Scientist: The target is an ANTAR domain-containing protein from an unclassified Streptomyces: MTAALGARLDQTRAELAAVKTSLADLKEAHRAATLNEAITALDKWTDRPHLAPGLHLAIGVLTSLRDDLDPPTPDHERHTT

The starting antibody Fv, numbered sequentially along each chain, is: VH: EVQLQQSGAELVKPGASVKLSCTASGFTFTKPYMHWVKQRPEQGLEWIGRINAKTGNTKYDPKFQGKATITADTSSNTAYLQLSSLTSEDTAVYYCARKGSKMYWGQGTTLTVSS VL: DIVLTQSQKFMSTSVGDRVSVTCKASQNVTYSLAWYQQKPGQSPKALIYSIYLLHSGVPDRFTGSGSGTDFTLTISNVQSEDLAEYFCQQSERGVWTFGGGTKLEIK

Backbone model:
């Protein structure tokens, strides 16, 4: 009975850790989507020659931020050292 | 001012493993990622993978899954590329690269795998 | 994965000419496309990032253009020191891929 409760507790902890990892992955994906929306919004104005140089620079900053995000993994196991 | 210094040339036999290093100097980079790139004359530049030195997270090109292992030691500002089960296809120049205020590249390490 | 194709492996030109190196992506690339120059025995040197933006210290005779899947590096007023191999590179979603390269020869 005590051993069975310990096993259930260990499984619950593992499930909680998996949920926390999934939530972190979702937060990273949401940040990437938000940055893409901002890039797309700015891109609509780049056909105006007097705005284009400044917009390209701003978009360059946003794409650097987007590409620096740690993208989610497709499985539950993380690659670490 | 800022440099990525790679370890020296390696001559190794097939089936062995090798560990290449890349040390950042000059100042601490603001970006945590270190990338590794393979170059062969007829194959061009091939991205191997990257490490987030802060978290230890790695990402690899599928071609290098199981072949390459990227690690980092933040205390020495050094990243490592380990290549296992070496074959003649692993003969190449290997570069490290890191994004900072600009894109920094190491000088390259020549690996020769020969019987 | 995004595949980058540089359809011309070799190009020849003359000093003073205008030359364009092309790169085609298998999928849309949203701004994270770069161009590199590599001379024999040297590490790659970054020329252009985010399709259009020139790296510090790179001459303005190098320009980047394109969108979606079609990208171009243009070298105006080609100089003898532009003898090199040119690569496109994409870095979307933290994954890098490189084009196969285009070797520029100067007559």
């Amino acid at each position: 009975m005590t051993a069975a409760l310990g096993a259930r507790l260990d499984q619950t902890r593992a499930e909680l850790a998996a949920v926390k990892t999934s939530l972190a992955d979702l937060k990273e994906a949401h940040r990437a989507a938000t940055l893409n929306e901002a890039i797309t919004a700015l891109d609509k104005w780049t056909d105006r020659p007097h705005l284009a140089p400044g917009l390209h620079l701003a978009i360059g900053v946003l794409t650097s931020l987007r590409d620096d995000l740690d993208p989610p993994t497709p499985d539950h196991e993380r690659h670490t050292t | 001012e800022v440099q990525l210094q790679q370890s020296g040339a390696e001559l190794v036999k097939p089936g062995a493993s090798v560990k290449l290093s890349c040390t950042a100097s000059g100042f601490t980079f603001t970006k945590p990622y270190m990338h590794w790139v393979k170059q062969r004359p007829e194959q061009g530049l091939e991205w191997i993978g990257r490490i987030n030195a802060k978290t230890g997270n790695t990402k690899y090109d599928p071609k290098f899954q199981g072949k390459a292992t990227i690690t980092a030691d933040t205390s020495s500002n050094t990243a490592y590329l380990q290549l296992s089960s070496l074959t003649s296809e692993d003969t190449a120049v290997y570069y490290c690269a890191r994004k900072g205020s600009k894109m920094y590249w190491g000088q390259g390490t020549t690996l020769t795998v020969s019987s | 994965d995004i595949v980058l194709t540089q359809s011309q492996k070799f190009m020849s030109t003359s000093v003073g000419d205008r030359v364009s190196v092309t790169c085609k992506a298998s999928q849309n690339v949203t701004y994270s496309l770069a161009w590199y120059q590599q001379k024999p025995g040297q590490s790659p040197k970054a020329l252009i990032y985010s399709i259009y933006l020139l790296h510090s210290g790179v001459p303005d005779r190098f320009t980047g253009s394109g969108s979606g899947t079609d990208f171009t590096l243009t070298i105006s007023n080609v100089q003898s020191e532009d003898l090199a191999e040119y690569f496109c590179q994409q870095s979307e979603r933290g994954v890098w891929t490189f084009g196969g390269g285009t070797k520029l020869e100067i007559k």

Colleague: All structures and binding effects here are inferred by computation, not measured.

Scientist: What does light-chain L53→N do? The leucine, in CDR-L2, rests against target H56 and L57.

Colleague: Predicted binding is improved, and this design becomes the parent sequence. Asparagine keeps both contacts and adds a hydrogen bond to the H56 backbone. A leucine side chain cannot make that bond, which probably explains the gain.

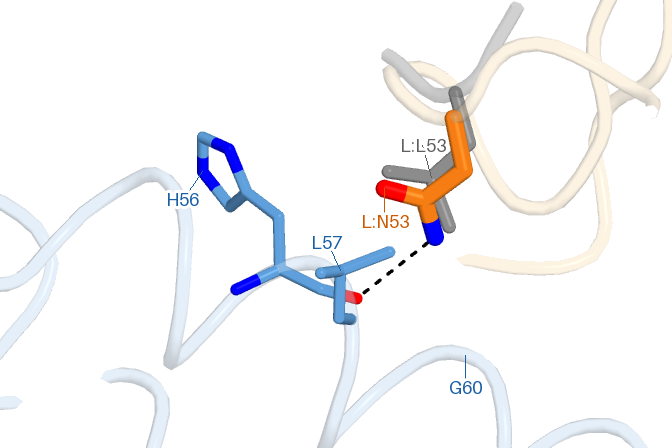
Light-chain L53→N beside target H56, L57 and G60, with the old side chain gray, the new one orange and target residues blue. Each close-up shows one of several predicted models, with close polar atoms joined by dashes; some don't hold up in repeat predictions, and the text doesn't count them.

Scientist: What about heavy-chain Y33→W with light-chain Y31→H? The first tyrosine hydrogen-bonds to target D70 and the D68 backbone; the second bonds to target D43 and touches I39, I59 and T63.

Colleague: Predicted binding is essentially unchanged, so the parent sequence stays. Tryptophan loses the D70 bond and histidine the T63 contact, but the bonds to D68 and D43 survive. Rings that donate hydrogen bonds seem to be adequate substitutes.

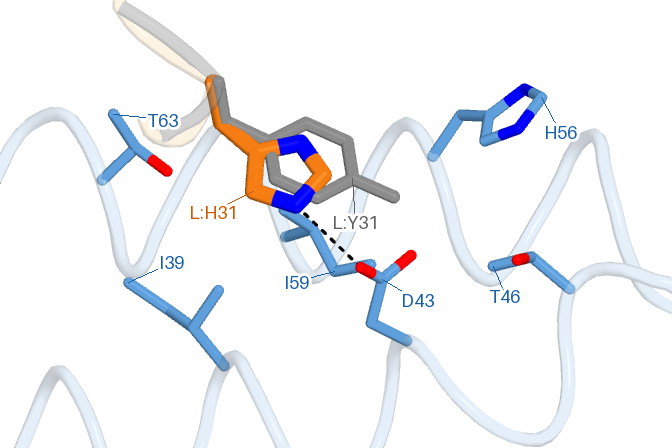
Light-chain Y31→H near target I39, D43, I59 and T63.

Scientist: And heavy-chain N52→Y with light-chain Y52→G? The asparagine hydrogen-bonds to target D70, while the tyrosine lies against target H56.

Colleague: That gives a large predicted loss, and both are dropped. No reliable binding arrangement emerges, so I can only suggest that the new ring crowds D70 or that glycine leaves H56 uncovered.

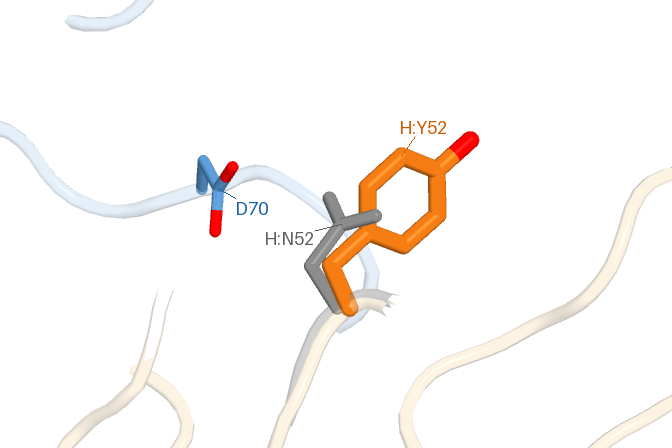
Heavy-chain N52→Y near target D70, with the variant laid onto the parent's pose.

Scientist: How do light-chain T30→E and E92→L fare? Both original residues engage target R66, the threonine through its backbone and the glutamate through a salt bridge.

Colleague: They bring a predicted gain and join the parent sequence. The salt bridge now comes from E30 in CDR-L1, while L92 only grazes target R66 and D67. Light-chain S91 gains a hydrogen bond to target D67, and heavy-chain R50 one to the target L69 backbone. Position 30 may be a better place for the charge, though neither mutation is tested alone.

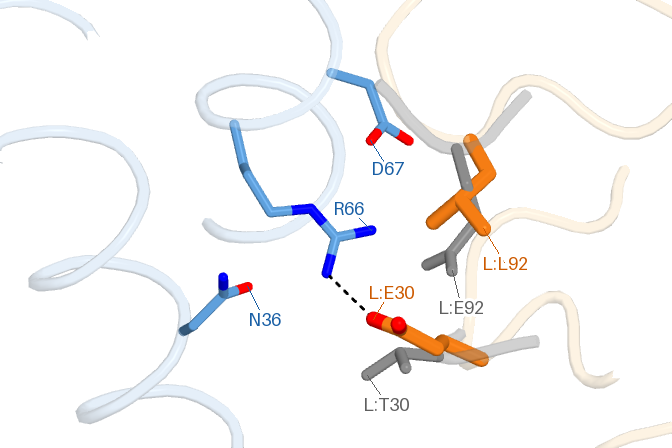
Light-chain T30→E and E92→L near target N36, R66 and D67.

Scientist: Take light-chain Y31→N with S50→R. The tyrosine spans target I39, D43, I59 and T63; the serine just brushes target G60 and T63.

Colleague: Predicted binding is sharply reduced, so neither stays. The antibody sits differently, with asparagine bonding to target T63 and R66 and arginine leaning on T63. Losing the ring, adding bulk near the helix, or both could drive the shift.

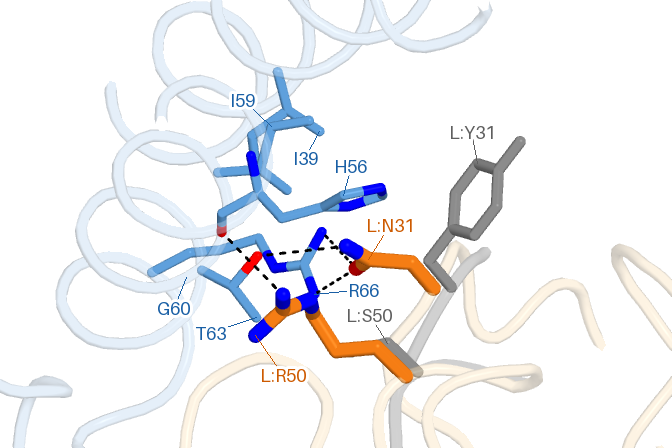
Light-chain Y31→N and S50→R near target G60, T63 and R66, with the old binder laid onto the new pose.

Scientist: What happens with heavy-chain K31→F and Y33→N in CDR-H1? The lysine has no stable contact, and the tyrosine touches target D68 and bonds to its backbone.

Colleague: Predicted binding is improved, making this the parent sequence. Phenylalanine covers target S64, L65 and D68, while asparagine bonds to both the backbone and side chain of D68. CDR-H2 gains contacts with target D70, although heavy-chain K99 loses its D68 salt bridge. Added burial and hydrogen bonding plausibly outweigh that, with credit going to the pair.

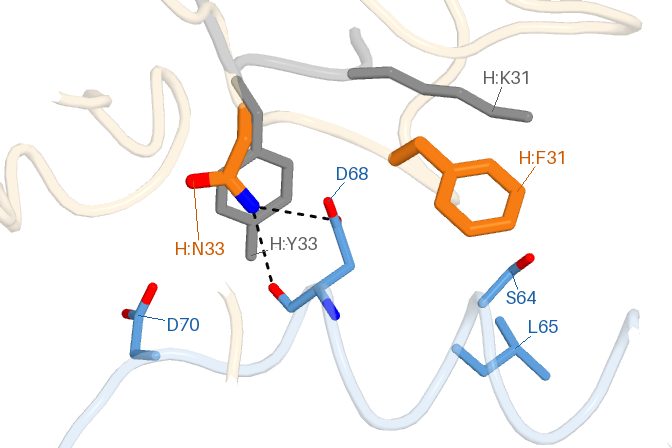
Heavy-chain K31→F and Y33→N near target S64, L65, D68 and D70.

Scientist: Suppose heavy-chain F31→I replaces that ring on target S64, L65 and D68, and heavy-chain K59→R replaces a lysine touching target P71?

Colleague: Predicted binding is about the same, and neither is kept. Arginine still touches P71, but isoleucine finds no lasting partner. A salt bridge from heavy-chain R50 to target D70 returns and may compensate.

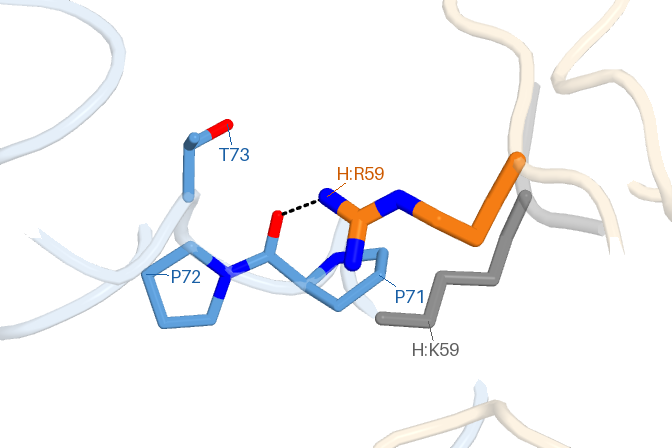
Heavy-chain K59→R beside target P71, P72 and T73.

Scientist: What of light-chain Y31→D? Here the tyrosine bonds to target D43 and lies against I59 and T63.

Colleague: The predicted loss is large, and tyrosine stays. The complex cannot be placed with confidence. Aspartate probably both sacrifices the ring's packing and repels D43.

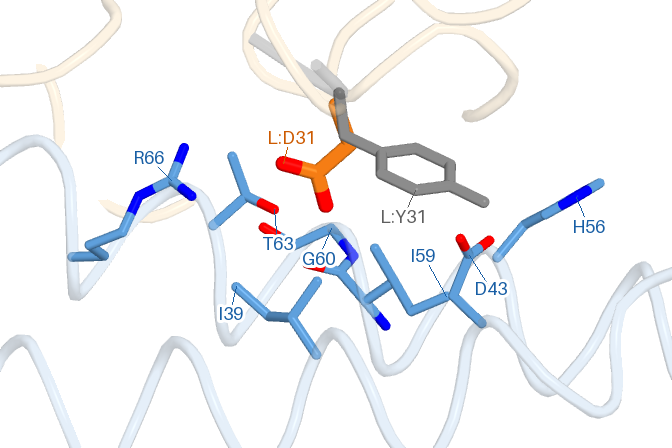
Light-chain Y31→D near target D43, I59 and T63, with the variant laid onto the parent's pose.

Scientist: And light-chain S50→L with S91→K? The first serine skims target G60 and T63, and the second hydrogen-bonds to target D67.

Colleague: Predicted binding is greatly reduced, so both serines remain. There is no dependable pose to interpret. Both designs that enlarge position 50 fare badly, suggesting limited room, but each carries another mutation that could be responsible.

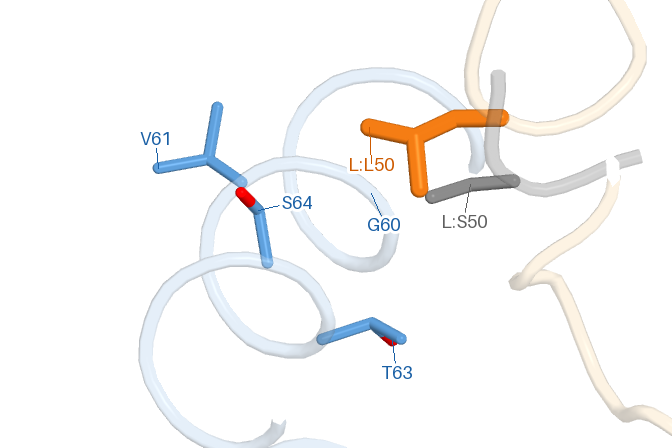
Light-chain S50→L near target G60, V61, T63 and S64.

Scientist: How about heavy-chain N33→D with light-chain Y31→F? The old residues hydrogen-bond to target D68 and D43, respectively.

Colleague: It is a predicted loss, and the parent sequence stands. Aspartate puts negative charge beside D68, and neighbouring heavy-chain F31 loses its packing. The new phenylalanine fits against target I39, D43, I59 and T63 but lacks the hydroxyl for the D43 bond. Either change could be costly.

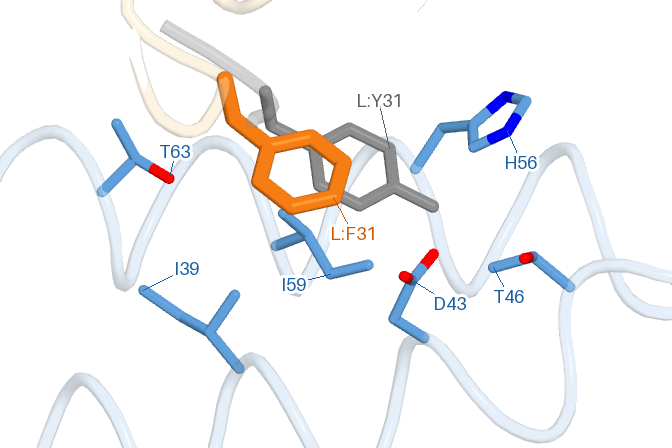
Light-chain Y31→F among target I39, D43, I59 and T63.

Scientist: Heavy-chain N57 touches target D70 and hydrogen-bonds to it. What does N57→H do?

Colleague: It leaves predicted binding roughly unchanged and is not adopted. Histidine keeps the contact without the bond, which may be dispensable because heavy-chain N52 and T55 also bond to D70.

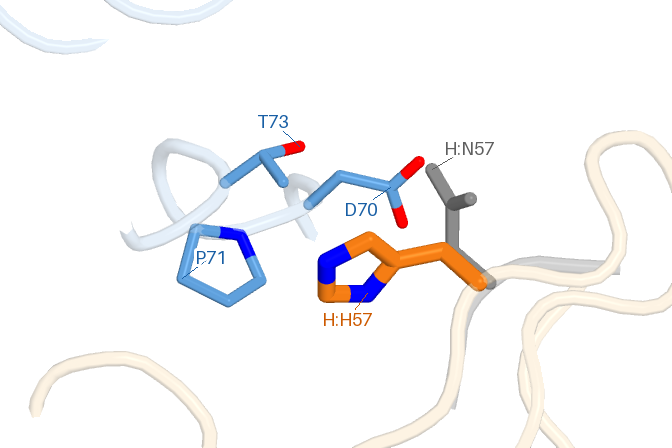
Heavy-chain N57→H beside target D70, P71 and T73.

Scientist: And light-chain V95→P, at a CDR-L3 position with no consistent target contact?

Colleague: Predicted binding is reduced, so valine stays. Proline makes no steady contact either, yet heavy-chain R50 loses its bond to the target D67 backbone and heavy-chain N52 lets go of target D70. Local contacts don't explain this; proline may reshape the loop.

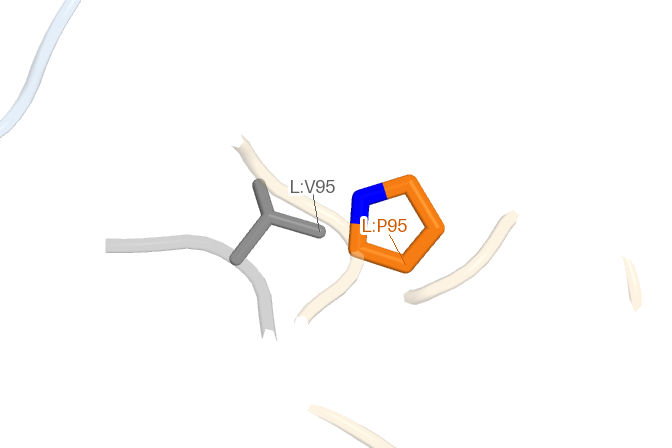
Light-chain V95→P, with the old binder laid onto the new pose and no target residue close enough to draw.

Scientist: What about heavy-chain R50→N with light-chain R93→H? R50 bonds to the target backbone at D67 and L69, while R93 uses its own backbone to bond to D67.

Colleague: Predicted binding is nearly unchanged, and the parent sequence is retained. Asparagine falls out of contact, suggesting the R50 bonds are expendable. Histidine keeps the D67 bond, as expected for a main-chain interaction.

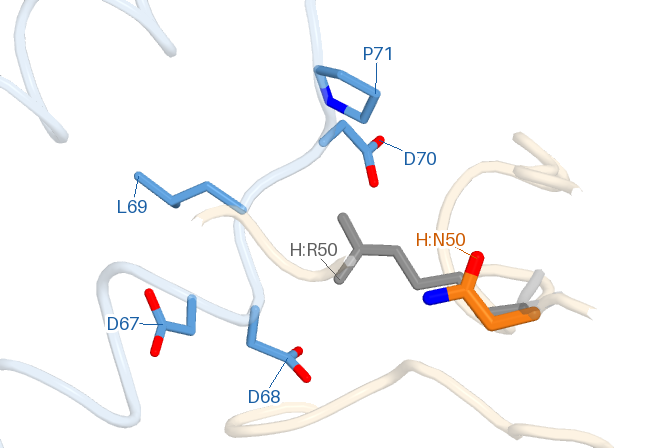
Heavy-chain R50→N near target D67, L69 and D70.

Scientist: Light-chain L92 only lightly meets target R66 and D67. How does L92→W fare?

Colleague: The result is a predicted loss, so leucine remains. Tryptophan presses against R66, but light-chain E30 loses its salt bridge to that residue. The bulky ring seems to disrupt an interaction worth more than its own packing.

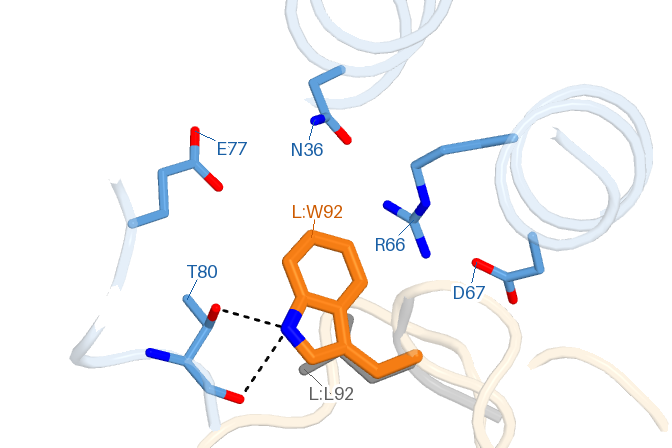
Light-chain L92→W near target N36, R66 and D67.

Scientist: What does light-chain Y49→V do? This framework tyrosine sits against target G60.

Colleague: Predicted binding holds about level, and the mutation is set aside. Valine makes no stable contact, so covering G60 probably contributes little.

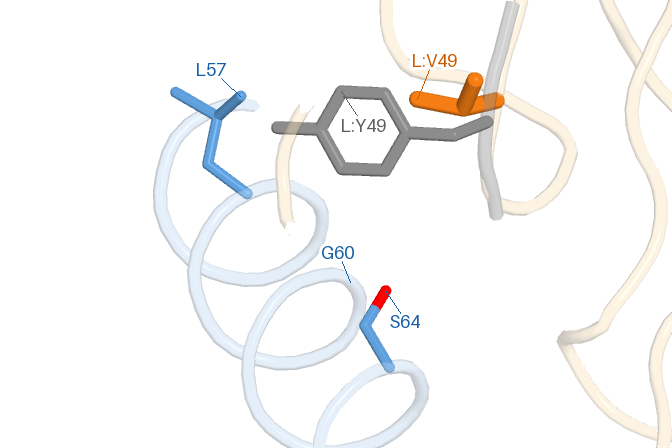
Light-chain Y49→V near target L57, G60 and S64.

Scientist: And light-chain Y31→K with G94→Y? The tyrosine contacts target D43, I59 and T63; the glycine bonds to target D67, backbone to backbone.

Colleague: Predicted binding is reduced, and neither is carried forward. Lysine forms a salt bridge with D43 and touches I59, while the new tyrosine lies along target L69 through P72. These contacts apparently fail to repay the lost ring at 31 or the lost backbone bond at 94.

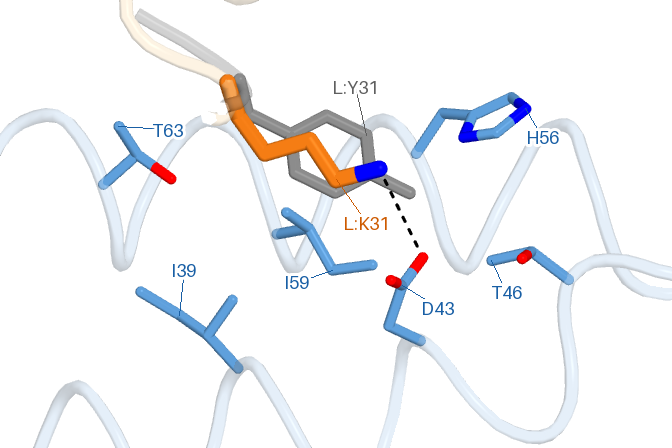
Light-chain Y31→K near target D43, I59 and T63.

Scientist: Which design is best overall?

Colleague: The one with light-chain T30→E, L53→N and E92→L and heavy-chain K31→F and Y33→N. Its predicted binding is greatly improved over the start, with moderate confidence in the modelled interface. Its sequence is: VH: EVQLQQSGAELVKPGASVKLSCTASGFTFTFPNMHWVKQRPEQGLEWIGRINAKTGNTKYDPKFQGKATITADTSSNTAYLQLSSLTSEDTAVYYCARKGSKMYWGQGTTLTVSS VL: DIVLTQSQKFMSTSVGDRVSVTCKASQNVEYSLAWYQQKPGQSPKALIYSIYNLHSGVPDRFTGSGSGTDFTLTISNVQSEDLAEYFCQQSLRGVWTFGGGTKLEIK

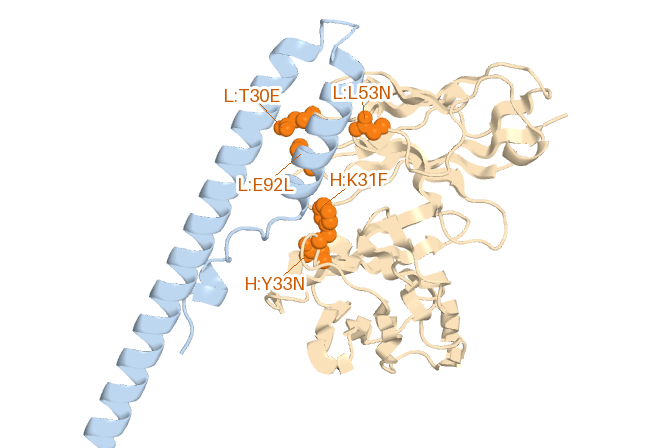
The final complex, with the target pale blue, the binder pale orange and side chains that differ from the start as orange spheres.

Scientist: So what does this target want from a binder?

Colleague: On the light chain, the predictions favor a hydrogen-bonding ring at 31 against target D43 and I59, and an amide at 53 for the target H56 backbone. They favor glutamate at 30 facing target R66, paired with leucine at 92. Light-chain S32, S91 and the backbone of 93 and 94 supply hydrogen bonds to target D67.

On the heavy chain, they favor phenylalanine at 31 together with asparagine at 33 around target S64, L65 and D68, though the ring does not appear essential. Small polar residues at 52, 55 and 57 meet target D70, with some latitude at 57.

They disfavor aspartate facing target D43, tryptophan at light-chain 92 and proline at light-chain 95. Paired mutations also caution, less conclusively, against an acid beside target D68, removing the ring at light-chain 52, and adding bulk at heavy-chain 52 or light-chain 50, 91 and 94.